Side-chain recognition between a minibinder and ClpS

The starting design is a 63-residue minibinder modelled against the ATP-dependent Clp protease adapter protein ClpS from Herpetosiphon.

Target sequence: MNTRRDVATAEPQTTTDVELDFITLSDEELEKPYRVILQNDDITPMEVVVWVLEKVFEQSFEQAKRIMIEAHVKGHALVTILPFKEASARVYSAQSRARDMGFPLVLFLEPDF

Starting design: QSKEYTLVRVKLRNYKENIEYGAAFLTPAEDSKELVEKLRKVKSTEELWALYIKEFKKKVKSQ

This is the structural model for those sequences.
Amino acid sequence: MNTRRDVATAEPQTTTDVELDFITLSDEELEKPYRVILQNDDITPMEVVVWVLEKVFEQSFEQAKRIMIEAHVKGHALVTILPFKEASARVYSAQSRARDMGFPLVLFLEPDF
Amino acid sequence: QSKEYTLVRVKLRNYKENIEYGAAFLTPAEDSKELVEKLRKVKSTEELWALYIKEFKKKVKSQ
């Protein structure tokens, strides 16, 4: 048995899927640290990933390479830890820059608490 | 005393290209149901990105 799949709202293609997750947070929790996580993708060139990590997240070249390799090997990697507003703004900037170059670079946030 | 917010994390998976697109949305908890319903209707990375930009700009404007 399965739920009714809504063909009008969800693309019926088996290759694309949307998952949602949510966490309730207080004002005080937004001031706490959040992990910025780089997700692996097989489209964005390694050089572009390194450049974004250096430019947007101020990682040294060596750190950016290590982070990129870890994401490739493990599927994701920690980039840095920042308060929510700064983390969110930098993730937005990074993904925007990559998209301007035609690449689907993904970073996301999760609480570090 | 404290206001509550919902951090909505979205993963859009494309199994053919082994891509996960992720985004995090912050919204007042009372508005989260509406945001979640919009996100459930997203069919592509382009739609997700458009919504992400819109919601991000809305939050910046309100501050």
């Amino acid at each position: 048995m399965n739920t009714r799949r809504d063909v009008a709202t969800a693309e019926p293609q088996t290759t694309t899927d949307v998952e949602l997750d949510f966490i309730t947070l207080s004002d005080e929790e937004l001031e706490k640290p959040y992990r910025v996580i780089l997700q692996n993708d097989d489209i964005t060139p390694m050089e572009v990933v390194v450049w974004v990590l250096e430019k947007v997240f101020e990682q040294s070249f060596e750190q950016a390479k290590r982070i990129m390799i870890e994401a490739h090997v493990k599927g994701h990697a920690l980039v840095t830890i920042l308060p929510f507003k700064e983390a969110s703004a930098r993730v937005y900037s990074a993904q925007s820059r990559a998209r301007d170059m035609g690449f689907p670079l993904v970073l996301f946030l999760e609480p570090d608490f | 005393q404290s206001k509550e917010y919902t951090l909505v994390r979205v993963k859009l998976r494309n199994y053919k290209e082994n891509i996960e697109y992720g985004a995090a949305f912050l919204t007042p908890a009372e508005d989260s149901k509406e945001l979640v319903e919009k996100l459930r209707k997203v069919k592509s990375t382009e739609e997700l990105w458009a919504l992400y930009i819109k919601e991000f700009k809305k939050k910046v404007k309100s501050q």

Every structure here, and every gain, loss or lack of change, is computed rather than measured. Target residues are marked "target" or "ClpS"; all others belong to the binder.

The binder's first strand runs antiparallel to an extended stretch of ClpS, with backbone hydrogen bonds reaching from target Thr15 to Asp27. Along this seam, Tyr5 lies against target Asp27 and Leu30, Leu7 against target Leu25 and Phe84, and Val10 against target Leu20. The second strand brings Leu26 to target Leu30 and Phe84. Leu39 and Arg40 of the first helix also meet target Leu20, while Trp49, Tyr52 and Phe56 of the second cover the helical surface around target Tyr92.

Each design is made from, and compared with, the best so far, called the reference.

1. The mutation p.Ala24Thr, in the second strand, is expected to enhance affinity greatly. Alanine only grazes ClpS Leu109, whereas threonine rests against it and hydrogen-bonds to its backbone. Threonine probably suits the site because it offers both a hydroxyl and a methyl group at short reach. Arg9 and Lys11 also gain contact with target Phe108, and Tyr21 with target Pro104. This design becomes the reference.

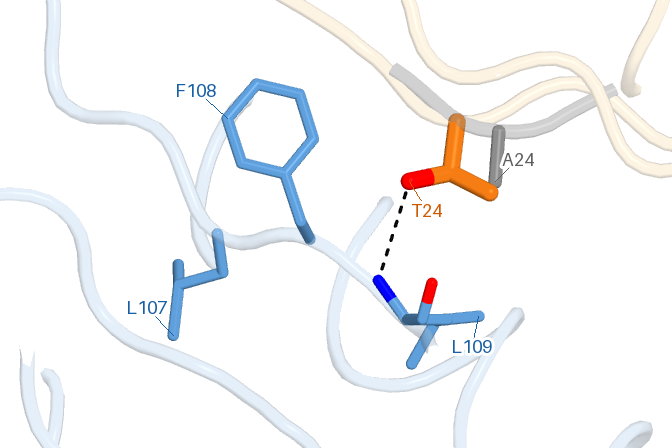
The p.Ala24Thr site, with the old side chain in gray, the new one in orange, and ClpS Leu107, Phe108 and Leu109 in blue. Throughout, dashed lines are the polar contacts of just the one model drawn; only those that persist from model to model count as bonds in the text.

2. With p.Val10Gln, in the first strand, computed binding goes down sharply. Valine lies against target Leu20, and a longer, polar side chain plausibly matches that hydrocarbon surface poorly. The variant cannot be placed reliably on ClpS, so its own contacts are unknown. Val10 stays.

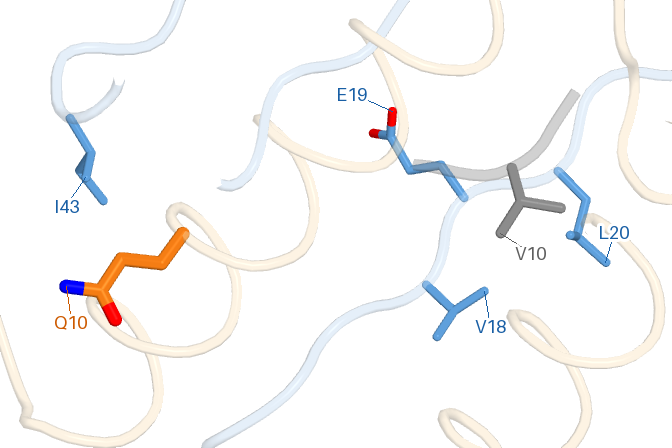
The p.Val10Gln variant laid onto the reference pose, beside ClpS Val18, Glu19, Leu20 and Ile43.

3. The second-strand mutation p.Leu26Ile is predicted to be neutral. Both isomers touch ClpS Leu30 and Phe84, suggesting that this hydrophobic patch accepts either branching pattern at the same volume. The reference keeps leucine.

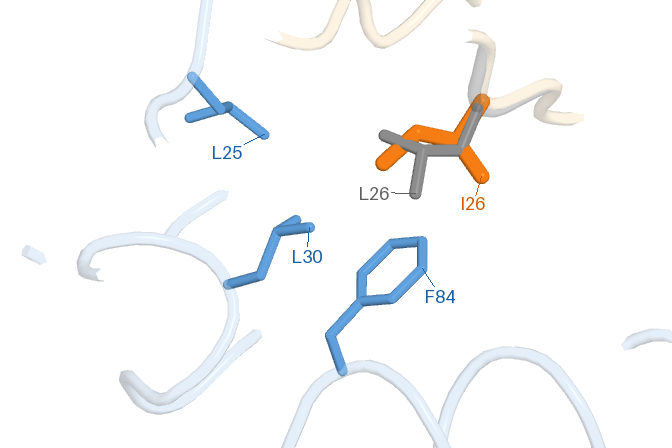
The p.Leu26Ile site with ClpS Leu25, Leu30 and Phe84.

4. Together, p.Lys16Arg and p.Leu26Phe are computed to be strongly unfavorable. Loop residue 16 has only glancing contact with target Thr15 in either form. Phe26 keeps leucine's partners, target Leu30 and Phe84, and Tyr5 even gains a hydrogen bond to target Asp27, so the contacts do not explain the loss. The ring may be too bulky, but neither mutation is tested alone, and neither is kept.

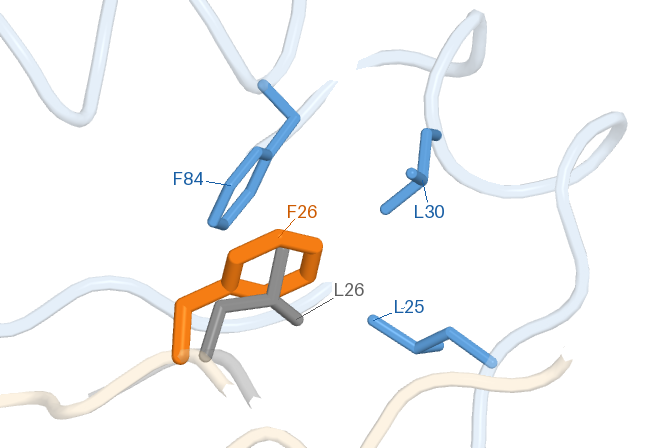
The p.Leu26Phe site with ClpS Leu25, Leu30 and Phe84.

5. With p.Val8Ile and p.Asn14Asp, both in the first strand, computed binding goes up. Isoleucine meets target Phe22 as valine does, perhaps offering the ring more nonpolar surface. Asn14 brushes target Thr15 and Thr16, and Asp14 only the former, while Arg9 loses its packing against target Asp21. These small shifts do not reveal which mutation matters. Both enter the reference.

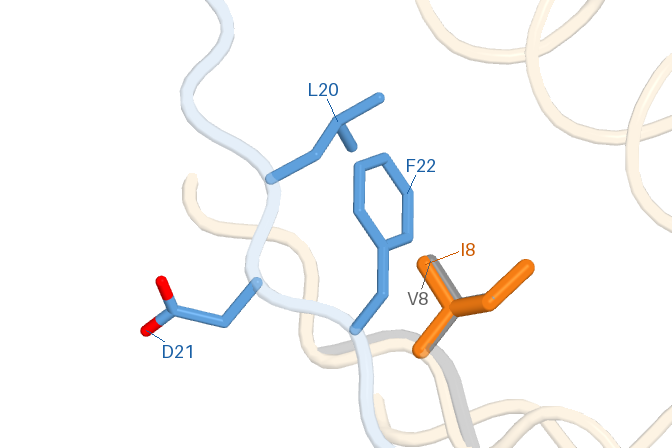
The p.Val8Ile site with ClpS Leu20, Asp21 and Phe22.

6. In the first helix, p.Leu39Val leaves computed binding about the same. The shorter side chain still reaches target Leu20, which Ile8 and Val36 now touch too, possibly making up for the lost bulk. Arg9 again packs against target Asp21, and Lys3 loses its backbone hydrogen bond to target Asp27. Leu39 is retained.

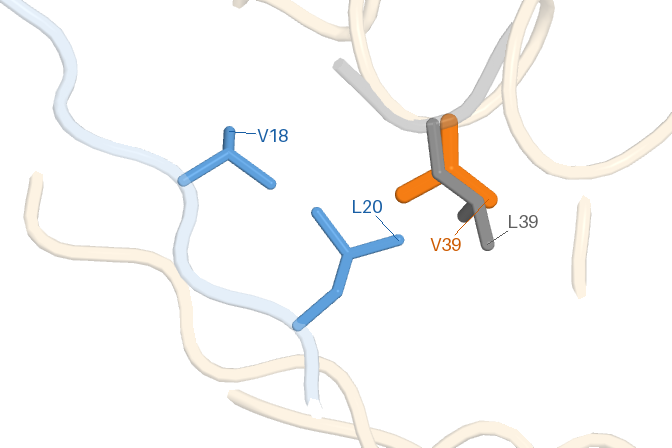
The p.Leu39Val site with ClpS Val18 and Leu20.

7. The first-strand mutation p.Arg13Lys is expected to have little effect on affinity. Either residue pairs with ClpS Asp17 through the backbone, an interaction that needs no guanidinium group. The reference is unchanged.

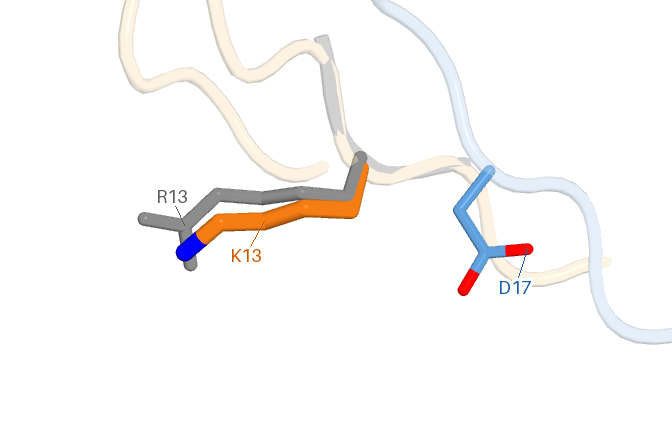
The p.Arg13Lys site with ClpS Asp17.

8. Midway along the same strand, p.Arg9Thr is predicted to be neutral. Threonine gives up the salt bridges to target Asp21 and Glu110, but preserves the backbone bond to target Asp21 and the contact with target Phe108. The ion pairs apparently add little, as often happens where water competes for the charges. Arg9 remains.

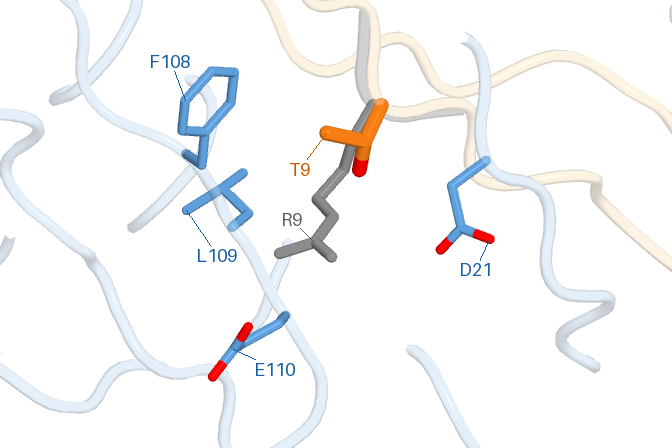
The p.Arg9Thr site with ClpS Asp21, Phe108, Leu109 and Glu110.

9. After p.Lys11Asn, also in the first strand, computed binding holds steady. The backbone bond to target Glu19 survives, although residue 11 no longer reaches target Phe108 and Arg9 loses its salt bridge to target Asp21. Here too, strand pairing seems to matter more than the side chain. The mutation is not carried forward.

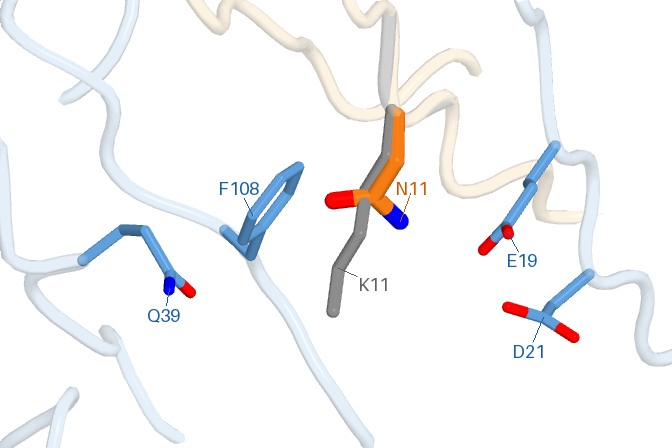
The p.Lys11Asn site with ClpS Glu19, Asp21, Gln39 and Phe108.

10. In the second helix, p.Lys59Phe is predicted to be beneficial. Lysine has no lasting partner on ClpS, whereas phenylalanine settles against target Leu30 and Phe84. The ring probably helps by covering more of the hydrophobic patch that Leu26 already touches. Elsewhere, Gln63 gains packing against target Lys85, and Lys3 loses its backbone bond to target Asp27. This design becomes the reference.

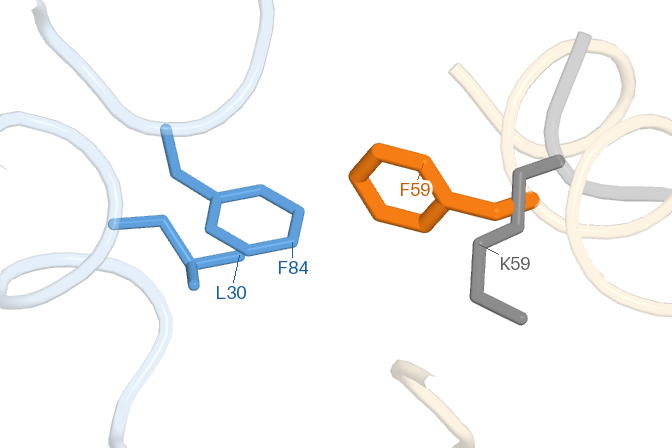
The p.Lys59Phe site with ClpS Leu30 and Phe84.

11. Combining p.Glu4Leu in the first strand with p.Glu46Met in the second helix is computed to be neutral. Leu4 keeps the contact with target Thr24 and extends to target Ser26, while residue 46 merely skims target Arg99 before and after. Ser2 gains a hydrogen bond to target Glu28. These additions may be too peripheral to count, and the reference stands.

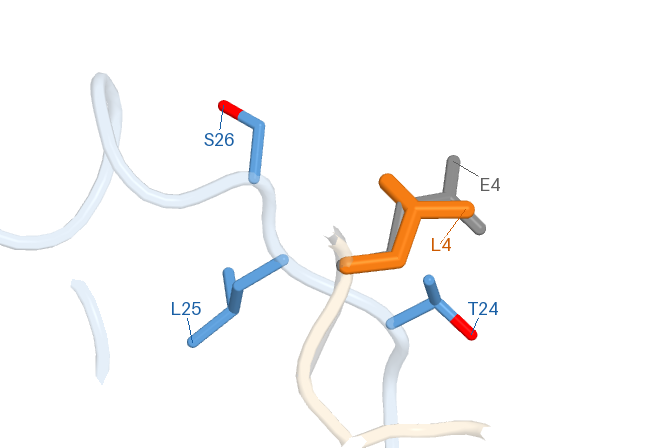
The p.Glu4Leu site with ClpS Thr24, Leu25 and Ser26.

12. The first-strand mutation p.Leu7Val is expected to reduce affinity greatly. Leucine spans target Ile23, Leu25 and Phe84; valine keeps the backbone bond to target Ile23 but packs only against target Leu25. Its shorter reach probably leaves a hydrophobic space underfilled. Although Thr6 gains a hydrogen bond to target Thr24, Tyr21 and Gly22 lose theirs to target Gln95, and Tyr21 parts from target Arg99. Leu7 stays.

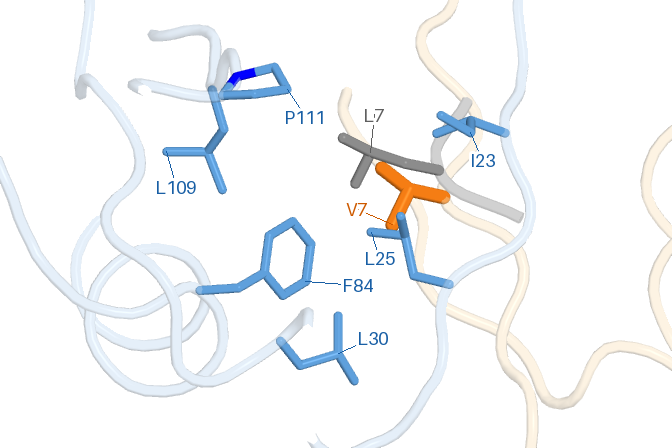
The p.Leu7Val site with ClpS Ile23, Leu25, Leu30, Phe84, Leu109 and Pro111.

13. The neighboring first-strand mutations p.Tyr5Ile and p.Thr6Trp are predicted to be highly deleterious. Ile5 retains the backbone bond to target Leu25 and the contact with target Leu30, but not tyrosine's contact with target Asp27. Trp6 touches target Thr24 in addition to target Phe22. Meanwhile, Leu7 separates from target Phe84, and Tyr21 from target Gln95 and Arg99. The new shapes may disturb how the sheet sits, though their effects cannot be separated. Both are dropped.

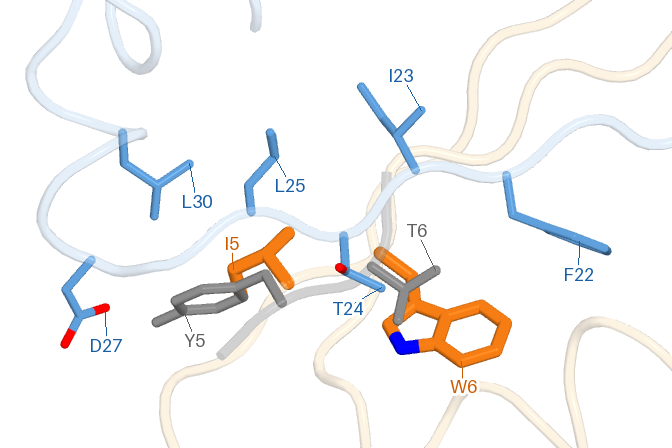
The p.Tyr5Ile and p.Thr6Trp sites with ClpS Phe22, Ile23, Thr24, Leu25, Asp27 and Leu30.

14. With p.Arg13Asn and p.Arg40Val, computed binding is essentially unchanged. Asn13 maintains the strand pairing with target Asp17. In the first helix, Val40 scarcely reaches target Leu20, against which arginine rests, and elsewhere Arg9 gains packing against target Asp21. Neither replaced arginine appears essential, but the reference keeps both.

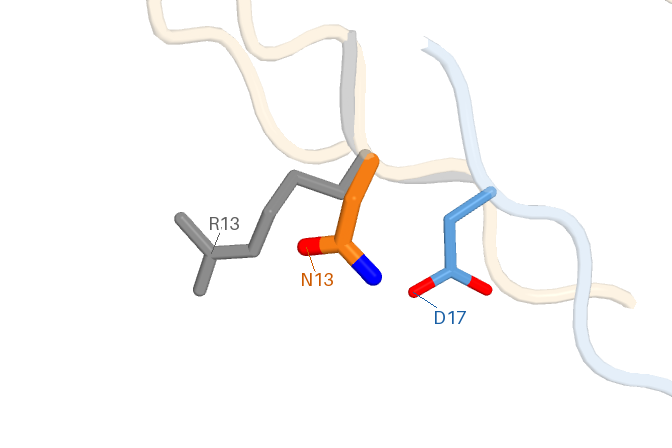
The p.Arg13Asn site with ClpS Asp17.

15. The charge reversal p.Arg13Asp is computed to be neutral. It puts a carboxylate near that of ClpS Asp17, yet the backbone bond between the residues persists. Since arginine, lysine and aspartate fare alike, this position probably contributes through its main chain. Arg13 is retained.

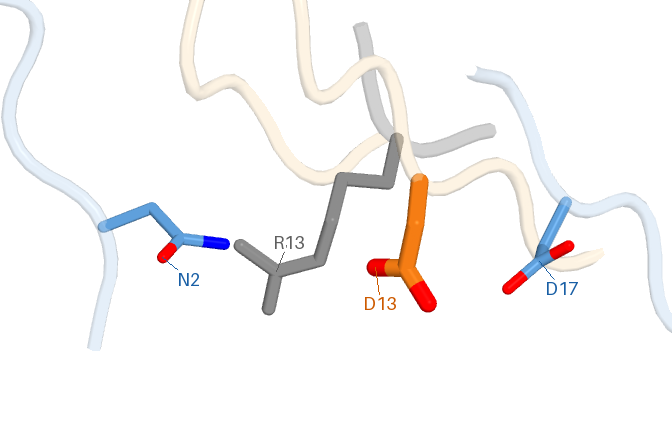
The p.Arg13Asp site with ClpS Asn2 and Asp17.

16. The design bearing p.Tyr15His, in the loop after the first strand, and p.Thr45Glu, in the second helix, is expected to bind about as well as the reference. Histidine keeps tyrosine's contacts with target Thr15, Thr16 and Asp17 and adds a hydrogen bond to the last. Where Thr45 hardly meets target Arg99, glutamate forms a salt bridge and also touches target Pro104. Tyr52 gains hydrogen bonds to target Tyr92 and Gln95, but Tyr21 leaves target Gln95 and Arg99, and Asp14 leaves target Thr16. Gains and losses may cancel; neither mutation is adopted.

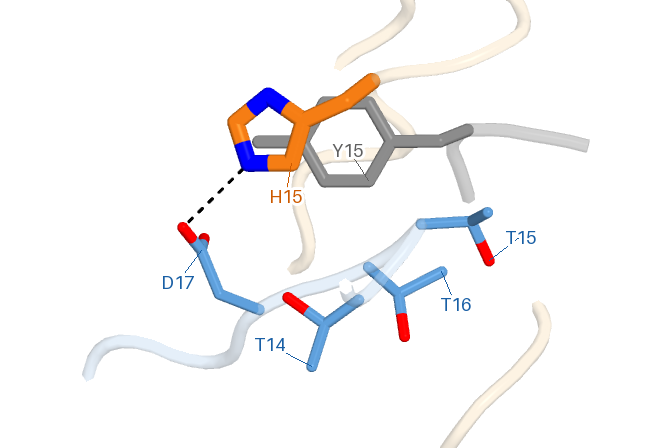
The p.Tyr15His site with ClpS Thr14, Thr15, Thr16 and Asp17.

17. In the first strand, p.Val10Ala is computed to be very unfavorable. Alanine lacks the branches with which valine meets target Leu20, and no dependable model of the complex emerges. Taken with the glutamine result, this suggests that the site needs both nonpolar character and sufficient bulk. The reference keeps valine.

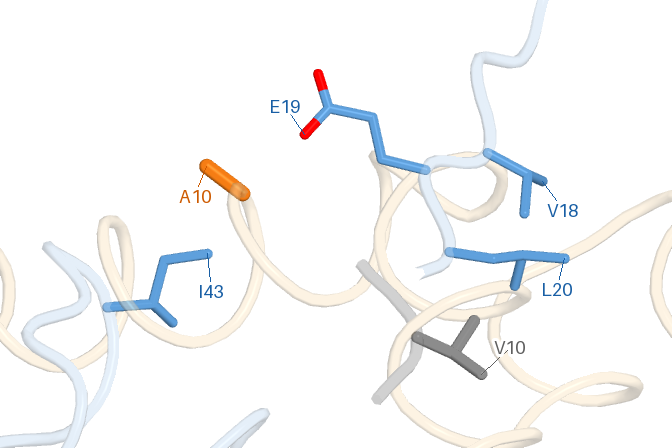
The p.Val10Ala variant laid onto the reference pose, beside ClpS Val18, Glu19, Leu20 and Ile43.

18. With p.Gly22Thr and p.Thr24Asn in the second strand, computed binding goes down. Thr22 trades glycine's backbone hydrogen bond to target Gln95 for a hydrogen bond to target Gln39 and contact with target Phe108. Asn24 retains threonine's bonding and packing at target Leu109. Ser2, Leu12 and Glu20 gain contacts, but Lys11 loses target Phe108, and Tyr21 loses target Gln95 and Arg99. A side chain at position 22 may shift the strand, or asparagine may fit less well; the pair leaves this open. Neither is kept.

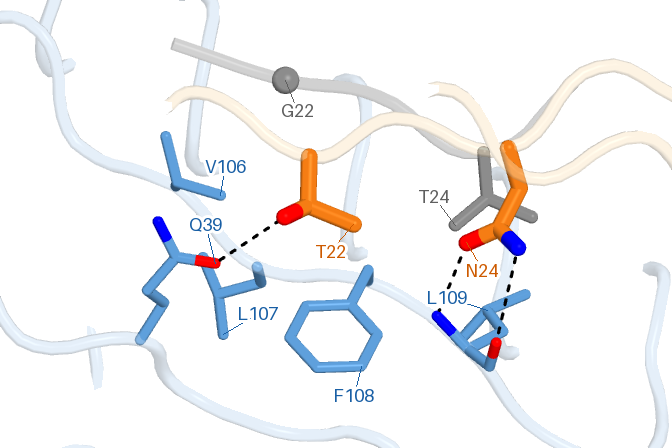
The p.Gly22Thr and p.Thr24Asn sites with ClpS Gln39, Val106, Leu107, Phe108 and Leu109.

The best of the series is design 10, which carries p.Val8Ile, p.Asn14Asp, p.Ala24Thr and p.Lys59Phe. Its predicted binding is far better than that of the starting design, and its interface is modelled with confidence.

Final design: QSKEYTLIRVKLRDYKENIEYGATFLTPAEDSKELVEKLRKVKSTEELWALYIKEFKKFVKSQ

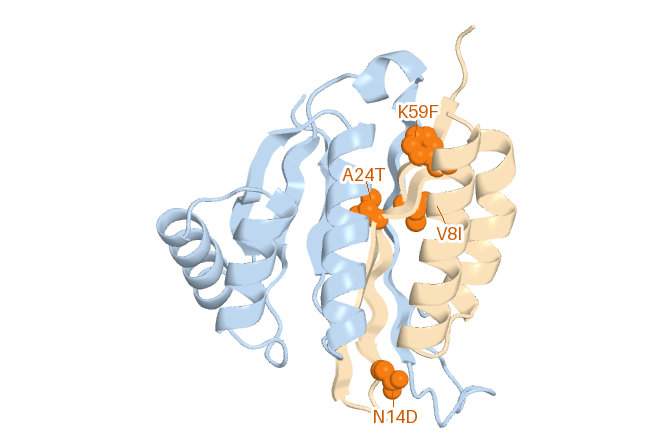
The whole final complex, with ClpS in pale blue, the binder in pale orange, and side chains that differ from the start as orange spheres.

Against ClpS, the predictions favor a binder that pairs a strand with the target's extended segment and supports it with well-fitted hydrophobic side chains. Val10 suits target Leu20, and Leu7 has the reach to span target Ile23, Leu25 and Phe84. The patch at target Leu30 and Phe84 is best served by leucine or isoleucine at binder position 26 and a phenylalanine at 59. At position 24, threonine supplies a compact hydrogen-bonding partner for the backbone of target Leu109. Ile8 and Asp14 are favored as a pair. Trp49, Tyr52 and Phe56 cover the target helix, though no mutation tests their importance.

The predictions argue against shortening Leu7 and against putting a smaller or polar residue in place of Val10. They also disfavor Arg16 with Phe26, Ile5 with Trp6, and Thr22 with Asn24, each known only as a combination. Positions 9, 11 and 13 tolerate the polar replacements tried, with backbone pairing intact, and salt bridges appear to offer little predicted advantage.